# Antibody variants against a CopG/MetJ family regulator

The target was a CopG/MetJ family transcriptional regulator from *Thermoproteus*.

Target sequence: MRRFGVSLPDDLARAVDSIAEELGVTRSAVVAQAVASFVQEYRGHLKSGHICLGAVLSLTEGMEAVGEIMEKYRDLIANYSHIHLGEKCISVFVVQGDGQKIGEFLMGLSEKAAKTFFTPIE

Starting antibody Fv: VH: QVQLVQSGAEVKKPGSSVKVSCKASGGTFSDLLISWVRQAPGQGLEYLGYILVDPGYTRYNQKFKGRVTITADKSTSTAYMELSSLRSEDTAVYYCARNQEAENPFIPLPYWGQGTMVTVSS VL: DVVMTQSPLSLPVTLGQPASISCRSSQSLVNSNGINELYWFQQRPGQSPRRLIYKASNRDSGVPDRFSGSGSGTDFTLKISRVEAEDVGVYYCMQSLESPLTFGQGTKLEIK

In silico complex, binder last:
């Protein structure tokens, strides 16, 4: 068992505490499960030299910075569309390209969107 | 039925501004990337810039140094290009063009409007 | 800005004969996925431009198969295997790797 500390935003730390309490597990168990899920996704599809095809859903609110991220990673985009639900927008991308670059795209969207989801297809 | 219909010809004096409209039909306007290209009489094609309608991201050819403004009105499905501080060398046919829906919007210029002649003379 | 240079600028051709138009860019047009961001357009007299070829070698829908694009990096070619009367017009290459998008000077194809 290796140990190291992390700093989390207060709202995220409170969410981890709440989940741990409700599930009857430790904070470390909650964090370990979240990290395991991220590592599994990275190793499977988001690595350099792996050509990945996948879907990205992003929940945004009229953000110009999202346009900049789209232009920067335009080579990955096979398809783009979006749906307005009031003032919110769900953007849908089909992406194809190098897994590491897809990972960079996801991180860029996550910094600007409320939520971003990635589902590899192959 | 993808269609781009532009506003009519204009005659302008040097130092004034012109605003050309481009009404899009067939598809979802908020998914579009609308580009503007001009062609002086007997000359080649010159790119002015684009707007990604949602989220409203614009990119301009630096040659025009803030003289060009591209906007979009989602309620009327209409894009606009405004060119200020007009000179005689701005006399040209101005075209709008749009992307193919549900594809990468940055694959350029598949569908073109009919063009708008702008004449700048004293 | 990426400079696009076409040759020839004027191309008189006999009906039924092949035509070839060259386009050279001031820098490589290969994107991060190994794809050439080079496009060809046709403008018939009195008409708006029409895209013929996207990403160097792919014909757009409805473009006759006598049109083909080839090349990579900085050197590209548009070929018409047998020129028809309807092919009269001006042909432009264009790059979309770098902003702003830039066009070649155009090649005027005429029937002699």
């Amino acid at each position: 068992m290796r140990r190291f500390g992390v700093s989390l935003p207060d709202d995220l730390a409170r969410a981890v505490d709440s989940i741990a309490e409700e599930l009857g597990v430790t904070r470390s168990a909650v964090v370990a499960q979240a990290v395991a899920s991220f590592v599994q996704e990275y190793r499977g599809h988001l690595k350099s030299g792996h050509i990945c095809l996948g879907a990205v859903l992003s929940l945004t609110e009229g953000m110009e910075a999202v346009g900049e991220i789209m232009e920067k990673y335009r080579d990955l985009i096979a398809n783009y569309s979006h749906i307005h639900l009031g003032e919110k927008c769900i953007s849908v991308f089909v992406v194809q390209g190098d897994g590491q670059k897809i990972g960079e795209f996801l991180m860029g969207l996550s910094e600007k969107a409320a939520k971003t989801f990635f589902t590899p297809i192959e | 039925q993808v269609q781009l219909v532009q506003s009519g010809a204009e005659v302008k004096k040097p130092g004034s501004s012109v605003k050309v409209s481009c009404k899009a039909s067939g598809g979802t306007f908020s998914d579009l990337l609308i580009s503007w290209v001009r062609q002086a009489p007997g000359q080649g094609l010159e790119y002015l810039g684009y707007i990604l309608v949602d989220p409203g991201y614009t990119r301009y050819n630096q040659k025009f140094k803030g003289r060009v403004t591209i906007t979009a009105d989602k309620s009327t499905s209409t894009a606009y290009m405004e060119l200020s501080s007009l000179r005689s060398e701005d006399t040209a046919v101005y075209y709008c063009a749009r992307n193919q829906e549900a594809e990468n919007p940055f694959i350029p210029l598949p569908y073109w409007g009919q063009g708008t002649m702008v004449t700048v003379s004293s | 800005d990426v400079v696009m240079t076409q040759s020839p600028l004027s191309l008189p051709v006999t009906l039924g004969q092949p035509a070839s138009i060259s386009c050279r860019s001031s820098q490589s047009l290969v994107n991060s996925n190994g794809i050439n961001e080079l496009y060809w357009f046709q403008q018939r007299p009195g008409q708006s431009p029409r895209r013929l070829i996207y990403k160097a070698s792919n014909r757009d829908s409805g473009v006759p198969d006598r049109f083909s694009g080839s090349g990579s990096g900085t050197d590209f070619t548009l070929k018409i295997s047998r020129v028809e009367a309807e092919d009269v017009g001006v042909y432009y290459c264009m790059q979309s790797l770098e902003s702003p998008l830039t066009f070649g000077q155009g090649t005027k194809l005429e029937i002699k």

Nothing was measured in the laboratory; all structures and effects on binding were computed predictions.

## CDR-L1, CDR-H1 and CDR-H2

The first mutant changed L:Asn31 to Tyr (H: and L: mark the antibody's heavy and light chains, target residues have no prefix, and each chain is numbered sequentially). This CDR-L1 asparagine had rested against Asp75. The result was a predicted loss, so the starting design remained the baseline, the best design so far. The mutant could not be placed reliably on the target, and crowding by the larger ring was only a possible explanation.

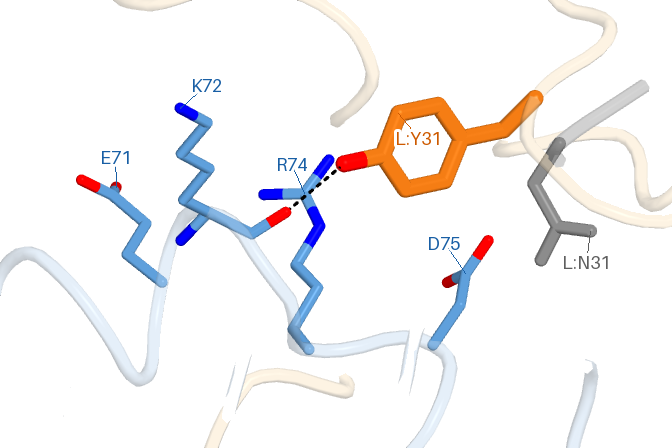
L:Asn31 to Tyr near Glu71, Lys72, Arg74 and Asp75, with the old side chain gray, the new one orange and target residues blue. In every panel, a dashed line is a polar contact in that particular model; the text counts only contacts that most of the models share.

The next mutant combined H:Asp31 to Arg in CDR-H1 with H:Pro55 to Gly in CDR-H2. The aspartate had touched Ser81 and hydrogen-bonded to the backbone and side chain of His82, while the proline lay against Met63 and Gly67. Predicted binding was essentially unchanged, and neither mutation was kept. The arginine found no lasting partner, the glycine only grazed Met63, and H:Asp54 lost its backbone hydrogen bond to Tyr80. The contacts did not explain why this cost so little.

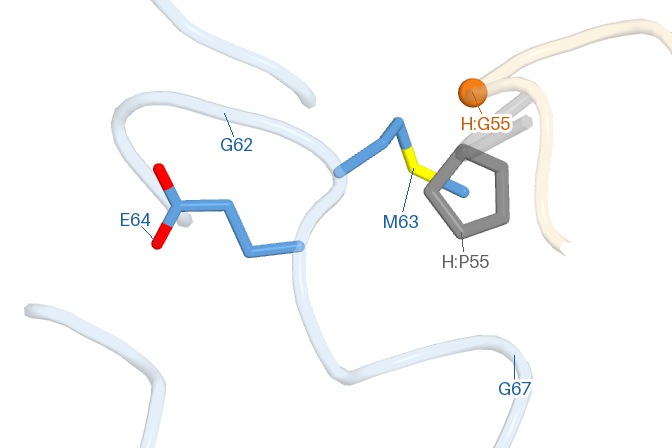
H:Pro55 to Gly beside Gly62, Met63, Glu64 and Gly67.

## CDR-H3 beside Ala78 and Asn79

In CDR-H3, H:Ala102 to Gly was paired with H:Asn104 to Ser. The alanine's backbone had hydrogen-bonded to Asn79. The asparagine had leaned on Ile77, bonded to the backbones of Arg74 and Ile77, and shared a main-chain hydrogen bond with Ala78. A predicted gain made this pair the new baseline. Serine kept the bonds to Ile77 and Ala78 and settled against Ala78, but no longer reached Arg74, while glycine scarcely met Asn79. Elsewhere, H:Asp31 left Ser81 and H:Asp54 lost a hydrogen bond to His82. The smaller residues may have eased the loop's fit, though neither could be credited alone.

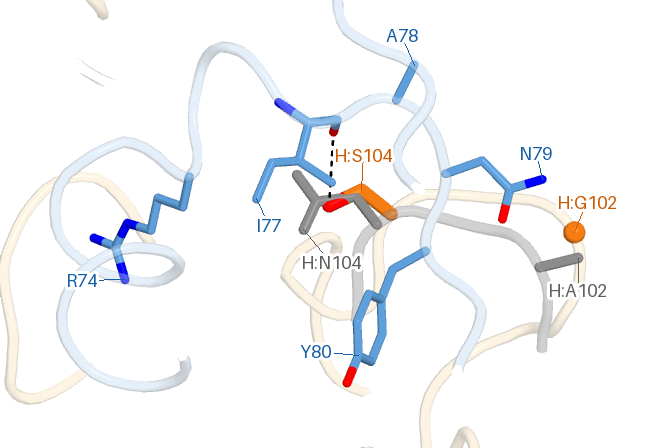
H:Ala102 to Gly and H:Asn104 to Ser, with Arg74 and Ile77 through Tyr80.

H:Gly102 to Thr then altered the residue that skimmed Asn79. This brought a predicted loss, and glycine stayed. Threonine made equally slight contact, although H:Asp54 regained its bond to His82 and the backbone of H:Glu101 bonded to Asn79. Since added bonds did not account for a loss, the branched side chain may have restricted a loop better suited to glycine.

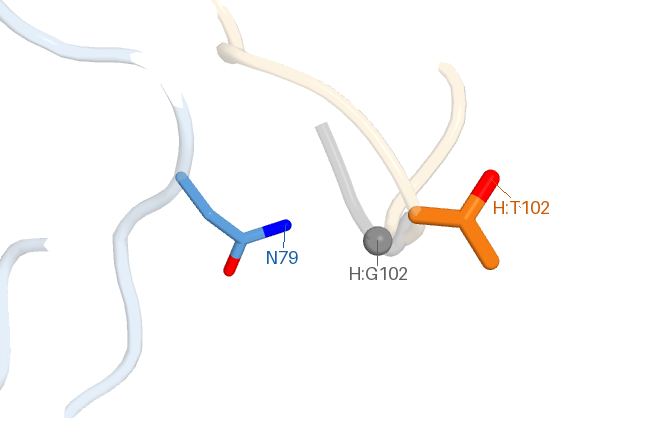
H:Gly102 to Thr next to Asn79.

## Around the helix bearing Glu71 and Asp75

H:Arg59 to His replaced a CDR-H2 residue that lay against Glu71 and formed a salt bridge with it. The prediction hardly moved, and the baseline kept arginine. Histidine still touched Glu71, but the salt bridge disappeared, as did the hydrogen bond from H:Tyr57 to that glutamate. Both appeared dispensable here, perhaps because water competes well for exposed polar groups.

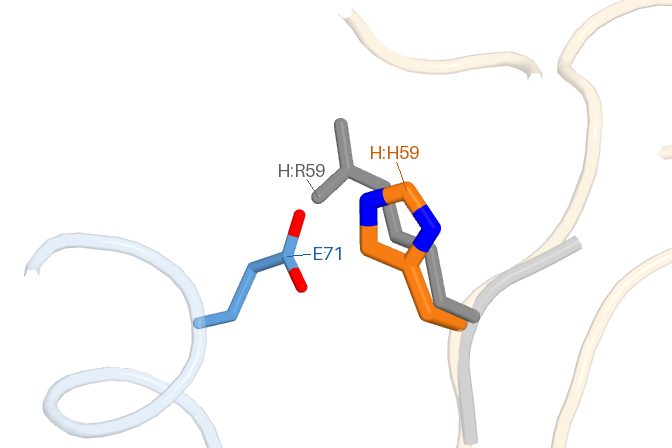
H:Arg59 to His facing Glu71.

In CDR-L3, L:Glu98 to Val removed a charge that had only brushed Arg74. Neither a gain nor a loss was predicted, and the mutation was set aside. Valine made no persistent contact with the target, consistent with a peripheral position that contributed little.

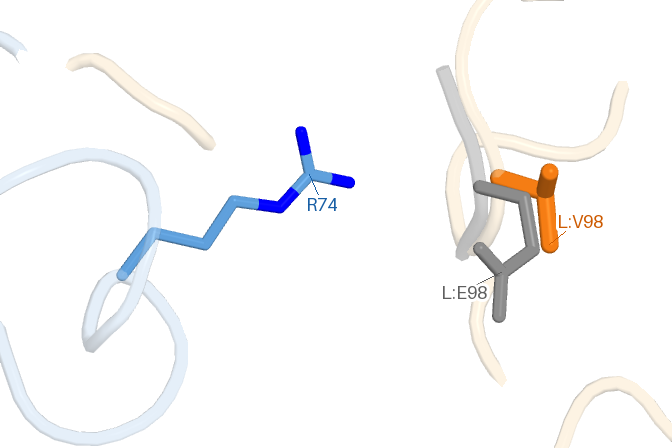
L:Glu98 to Val near Arg74.

L:Ser32 to Ile changed a CDR-L1 residue that hydrogen-bonded to Asp75 through both its backbone and its hydroxyl. The mutant showed a predicted loss and was dropped. Isoleucine rested against Asp75 and Lys101 without either bond, while the backbone of H:Gly102 gained one to Asn79. Nonpolar contact was probably a poor substitute for hydrogen bonding to a carboxylate.

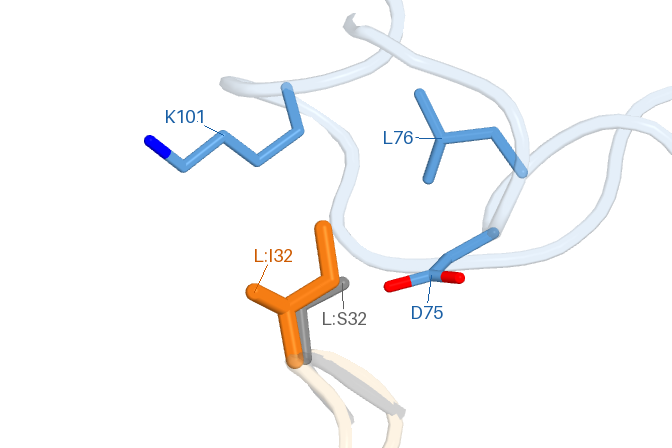
L:Ser32 to Ile with Asp75, Leu76 and Lys101.

H:Tyr50 to Asp and H:Gly102 to Glu were introduced together. The CDR-H2 tyrosine had donated a hydrogen bond to Glu71, and the glycine had made only glancing contact with Asn79. A predicted loss left the baseline in place. Neither new residue engaged the target steadily. H:Pro55 shifted from Gly67 to Gly62, H:Ser104 no longer pressed against Ala78, and H:Arg59 approached the similarly charged Arg74. Losing the tyrosine's bond and adding negative charge near an acidic helix were plausible causes, but the mutations were not separated.

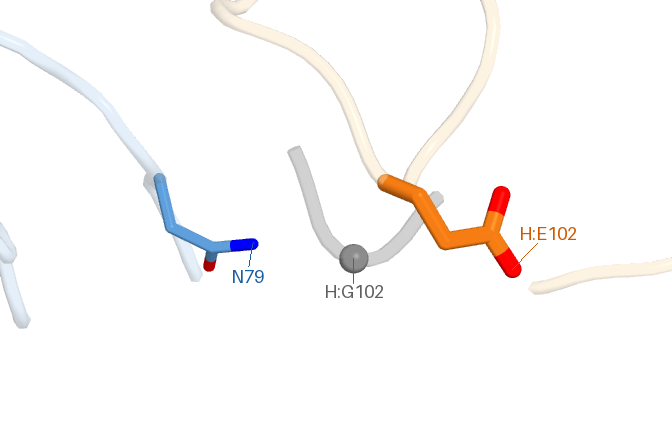
H:Gly102 to Glu beside Asn79.

## The His82 strand and its surroundings

A triple mutant combined H:Asp54 to Gly, H:Ser104 to Asn and L:Asn31 to Asp. In CDR-H2, H:Asp54 had contacted His82 and His84, hydrogen-bonding to His84 and, through its backbone, to Tyr80. H:Ser104 had bonded to the backbones of Ile77 and Ala78, and L:Asn31 had touched Asp75. The combination gave a predicted gain, and all three mutations entered the baseline.

H:Gly54 hardly reached Tyr80 or His82. The restored H:Asn104 recovered its bond to the Arg74 backbone and its fit against Ile77, while L:Asp31 stayed beside Asp75 despite their like charges. The backbone of H:Gly102 bonded to Asn79, and Arg74 gained a hydrogen bond with L:Ser96 while losing one with the L:Leu97 backbone. This mutant alone could not show which mutation mattered.

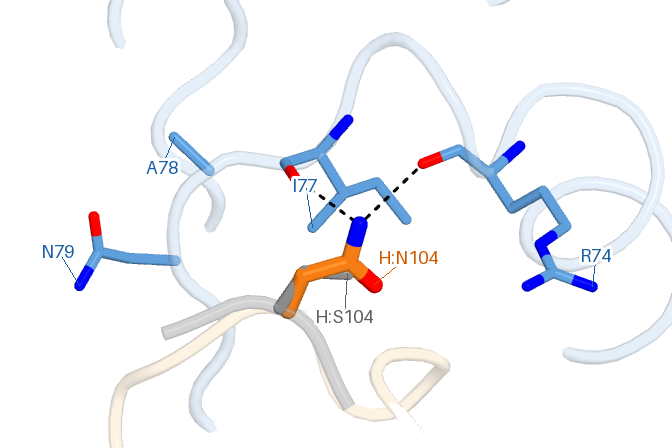
H:Ser104 to Asn with Arg74, Ile77, Ala78 and Asn79.

H:Gly54 to Asp reversed just one of those mutations, at the glycine lying loosely by Tyr80 and His82. The predicted loss was large, and glycine was retained. Aspartate recovered its bonds to Tyr80 and His84 and its contact with both histidines, so the contacts offered no explanation. Glycine may have allowed a more favorable backbone turn, or avoided the cost of stripping water from a carboxylate. Either way, the comparison suggested that it had contributed to the preceding gain.

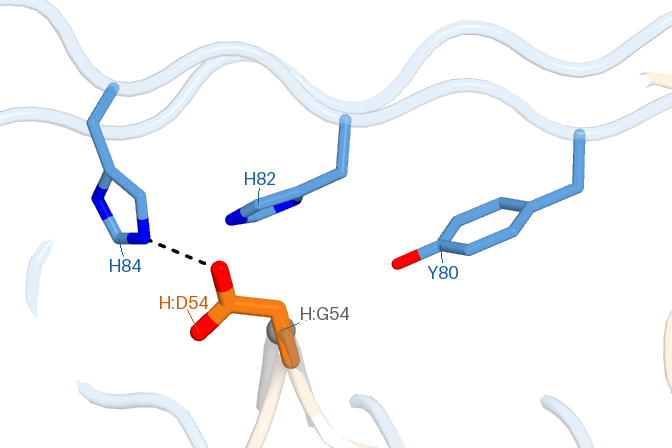
H:Gly54 to Asp beside Tyr80, His82 and His84.

H:Asp31 to Asn neutralized a CDR-H1 residue that, in this baseline, touched Ser81 and bonded to the His82 backbone. It yielded a predicted gain and was carried forward. Asparagine made the same contacts, which pointed to charge as the likely difference: an amide of similar size could keep the hydrogen bond while being easier to bury.

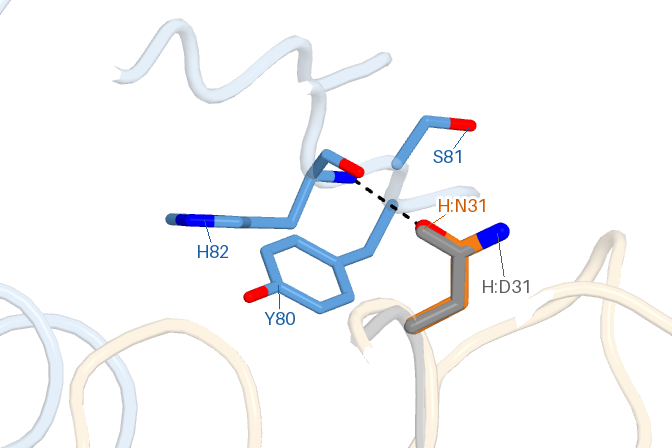
H:Asp31 to Asn along Tyr80, Ser81 and His82.

## Around Arg74, Asp75 and Ile77

Another mutant carried H:Thr28 to Gln, H:Asn104 to Tyr and L:Ser32 to Arg. The CDR-H1 threonine had no consistent target contact, whereas the asparagine bonded to the backbones of Arg74, Ile77 and Ala78, and the serine to Asp75. A large predicted loss followed, and the baseline stood. No dependable model of the bound mutant emerged. Tyrosine may have been too bulky for the asparagine's place along the target backbone, although the other mutations could have contributed.

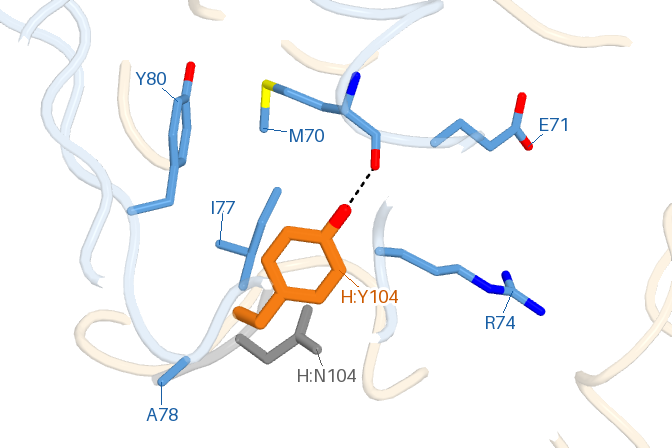
H:Asn104 to Tyr among Met70, Glu71, Arg74, Ile77, Ala78 and Tyr80.

H:Gly54 to Asp was next paired with L:Ser32 to Arg, replacing the glycine near Tyr80 and His82 and the serine bonded to Asp75. The pair was discarded after a large predicted loss. Aspartate again bonded to Tyr80 and His84, but H:Ser30 lost its hold on His82, and the framework residue H:Lys74 no longer lay against His84. Arginine formed a salt bridge with Asp75 and a hydrogen bond to the Lys72 backbone, while approaching the positive Lys101. Because the aspartate alone had already been very costly, it could have explained the result, leaving the arginine's effect unresolved.

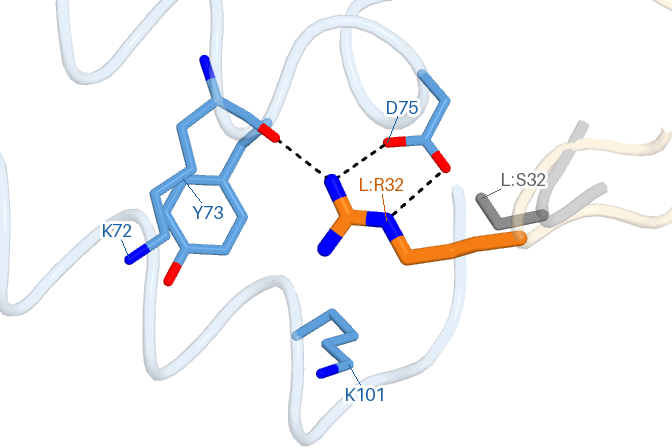
L:Ser32 to Arg with Lys72, Tyr73, Asp75 and Lys101.

H:Asn104 to Ile, H:Phe106 to Glu and L:Glu37 to Gln were also tested together. The asparagine had bonded to the target backbone around Ile77. The phenylalanine had covered Met70, Glu71 and Arg74, bonding to Arg74 through its backbone, and L:Glu37 had sat near the equally negative Asp75. Here the model predicted a large loss, and none was kept. The binding arrangement was too uncertain to assign contacts. Isoleucine's side chain cannot hydrogen-bond, and glutamate would put a negative charge near Glu71 in place of an aromatic ring. These changes may have outweighed any relief of repulsion at Asp75.

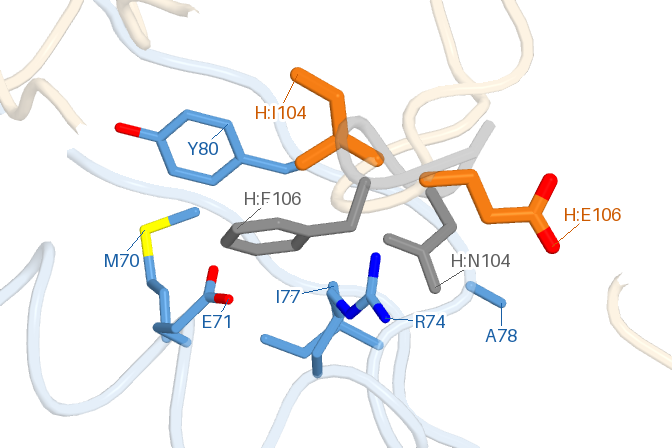
H:Asn104 to Ile and H:Phe106 to Glu among Met70, Glu71, Arg74, Ile77, Ala78 and Tyr80.

## The interface as a whole

The best design overall carried H:Asp31 to Asn, H:Asp54 to Gly, H:Ala102 to Gly and L:Asn31 to Asp. It showed a large predicted gain over the start, with an interface modelled at moderate confidence.

Final sequence: VH: QVQLVQSGAEVKKPGSSVKVSCKASGGTFSNLLISWVRQAPGQGLEYLGYILVGPGYTRYNQKFKGRVTITADKSTSTAYMELSSLRSEDTAVYYCARNQEGENPFIPLPYWGQGTMVTVSS VL: DVVMTQSPLSLPVTLGQPASISCRSSQSLVDSNGINELYWFQQRPGQSPRRLIYKASNRDSGVPDRFSGSGSGTDFTLKISRVEAEDVGVYYCMQSLESPLTFGQGTKLEIK

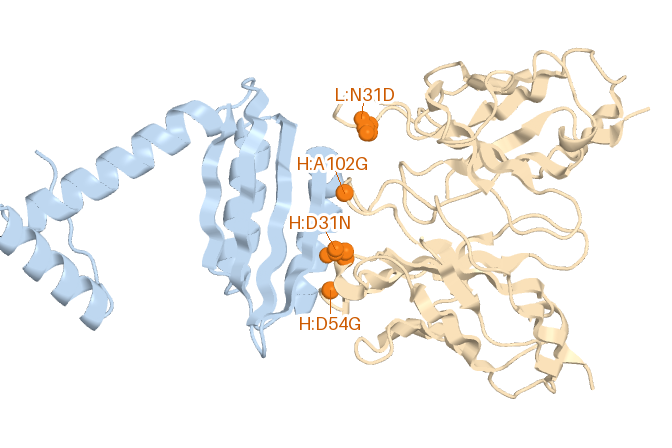
The final complex, with the target pale blue, the antibody pale orange and side chains that differ from the start as orange spheres.

The predictions favored a binder that covered the Met70 helix with H:Leu52, H:Tyr57 and H:Phe106, bonded to Glu71 through H:Tyr50, and set H:Pro105 against Tyr80. Small polar residues held the flanks: H:Asn104 along the backbone near Ile77, H:Ser30 and H:Asn31 at His82, and L:Ser32 and L:Asn33 at Asp75. Most of these roles rested on modelled contacts or combined mutations, and serine also appeared acceptable at H:104.

Single mutations gave the clearest preferences: glycine over aspartate at H:54, glycine over threonine at H:102, asparagine over aspartate at H:31, serine over isoleucine at L:32, and asparagine over tyrosine at L:31. Combined mutants argued less directly against acidic residues at H:50, H:102 and H:106, and against bulky ones at H:104. Overall, the predictions favored flexible loops and compact, neutral hydrogen-bonding groups beside the target's strand, even where a charged side chain made more contact.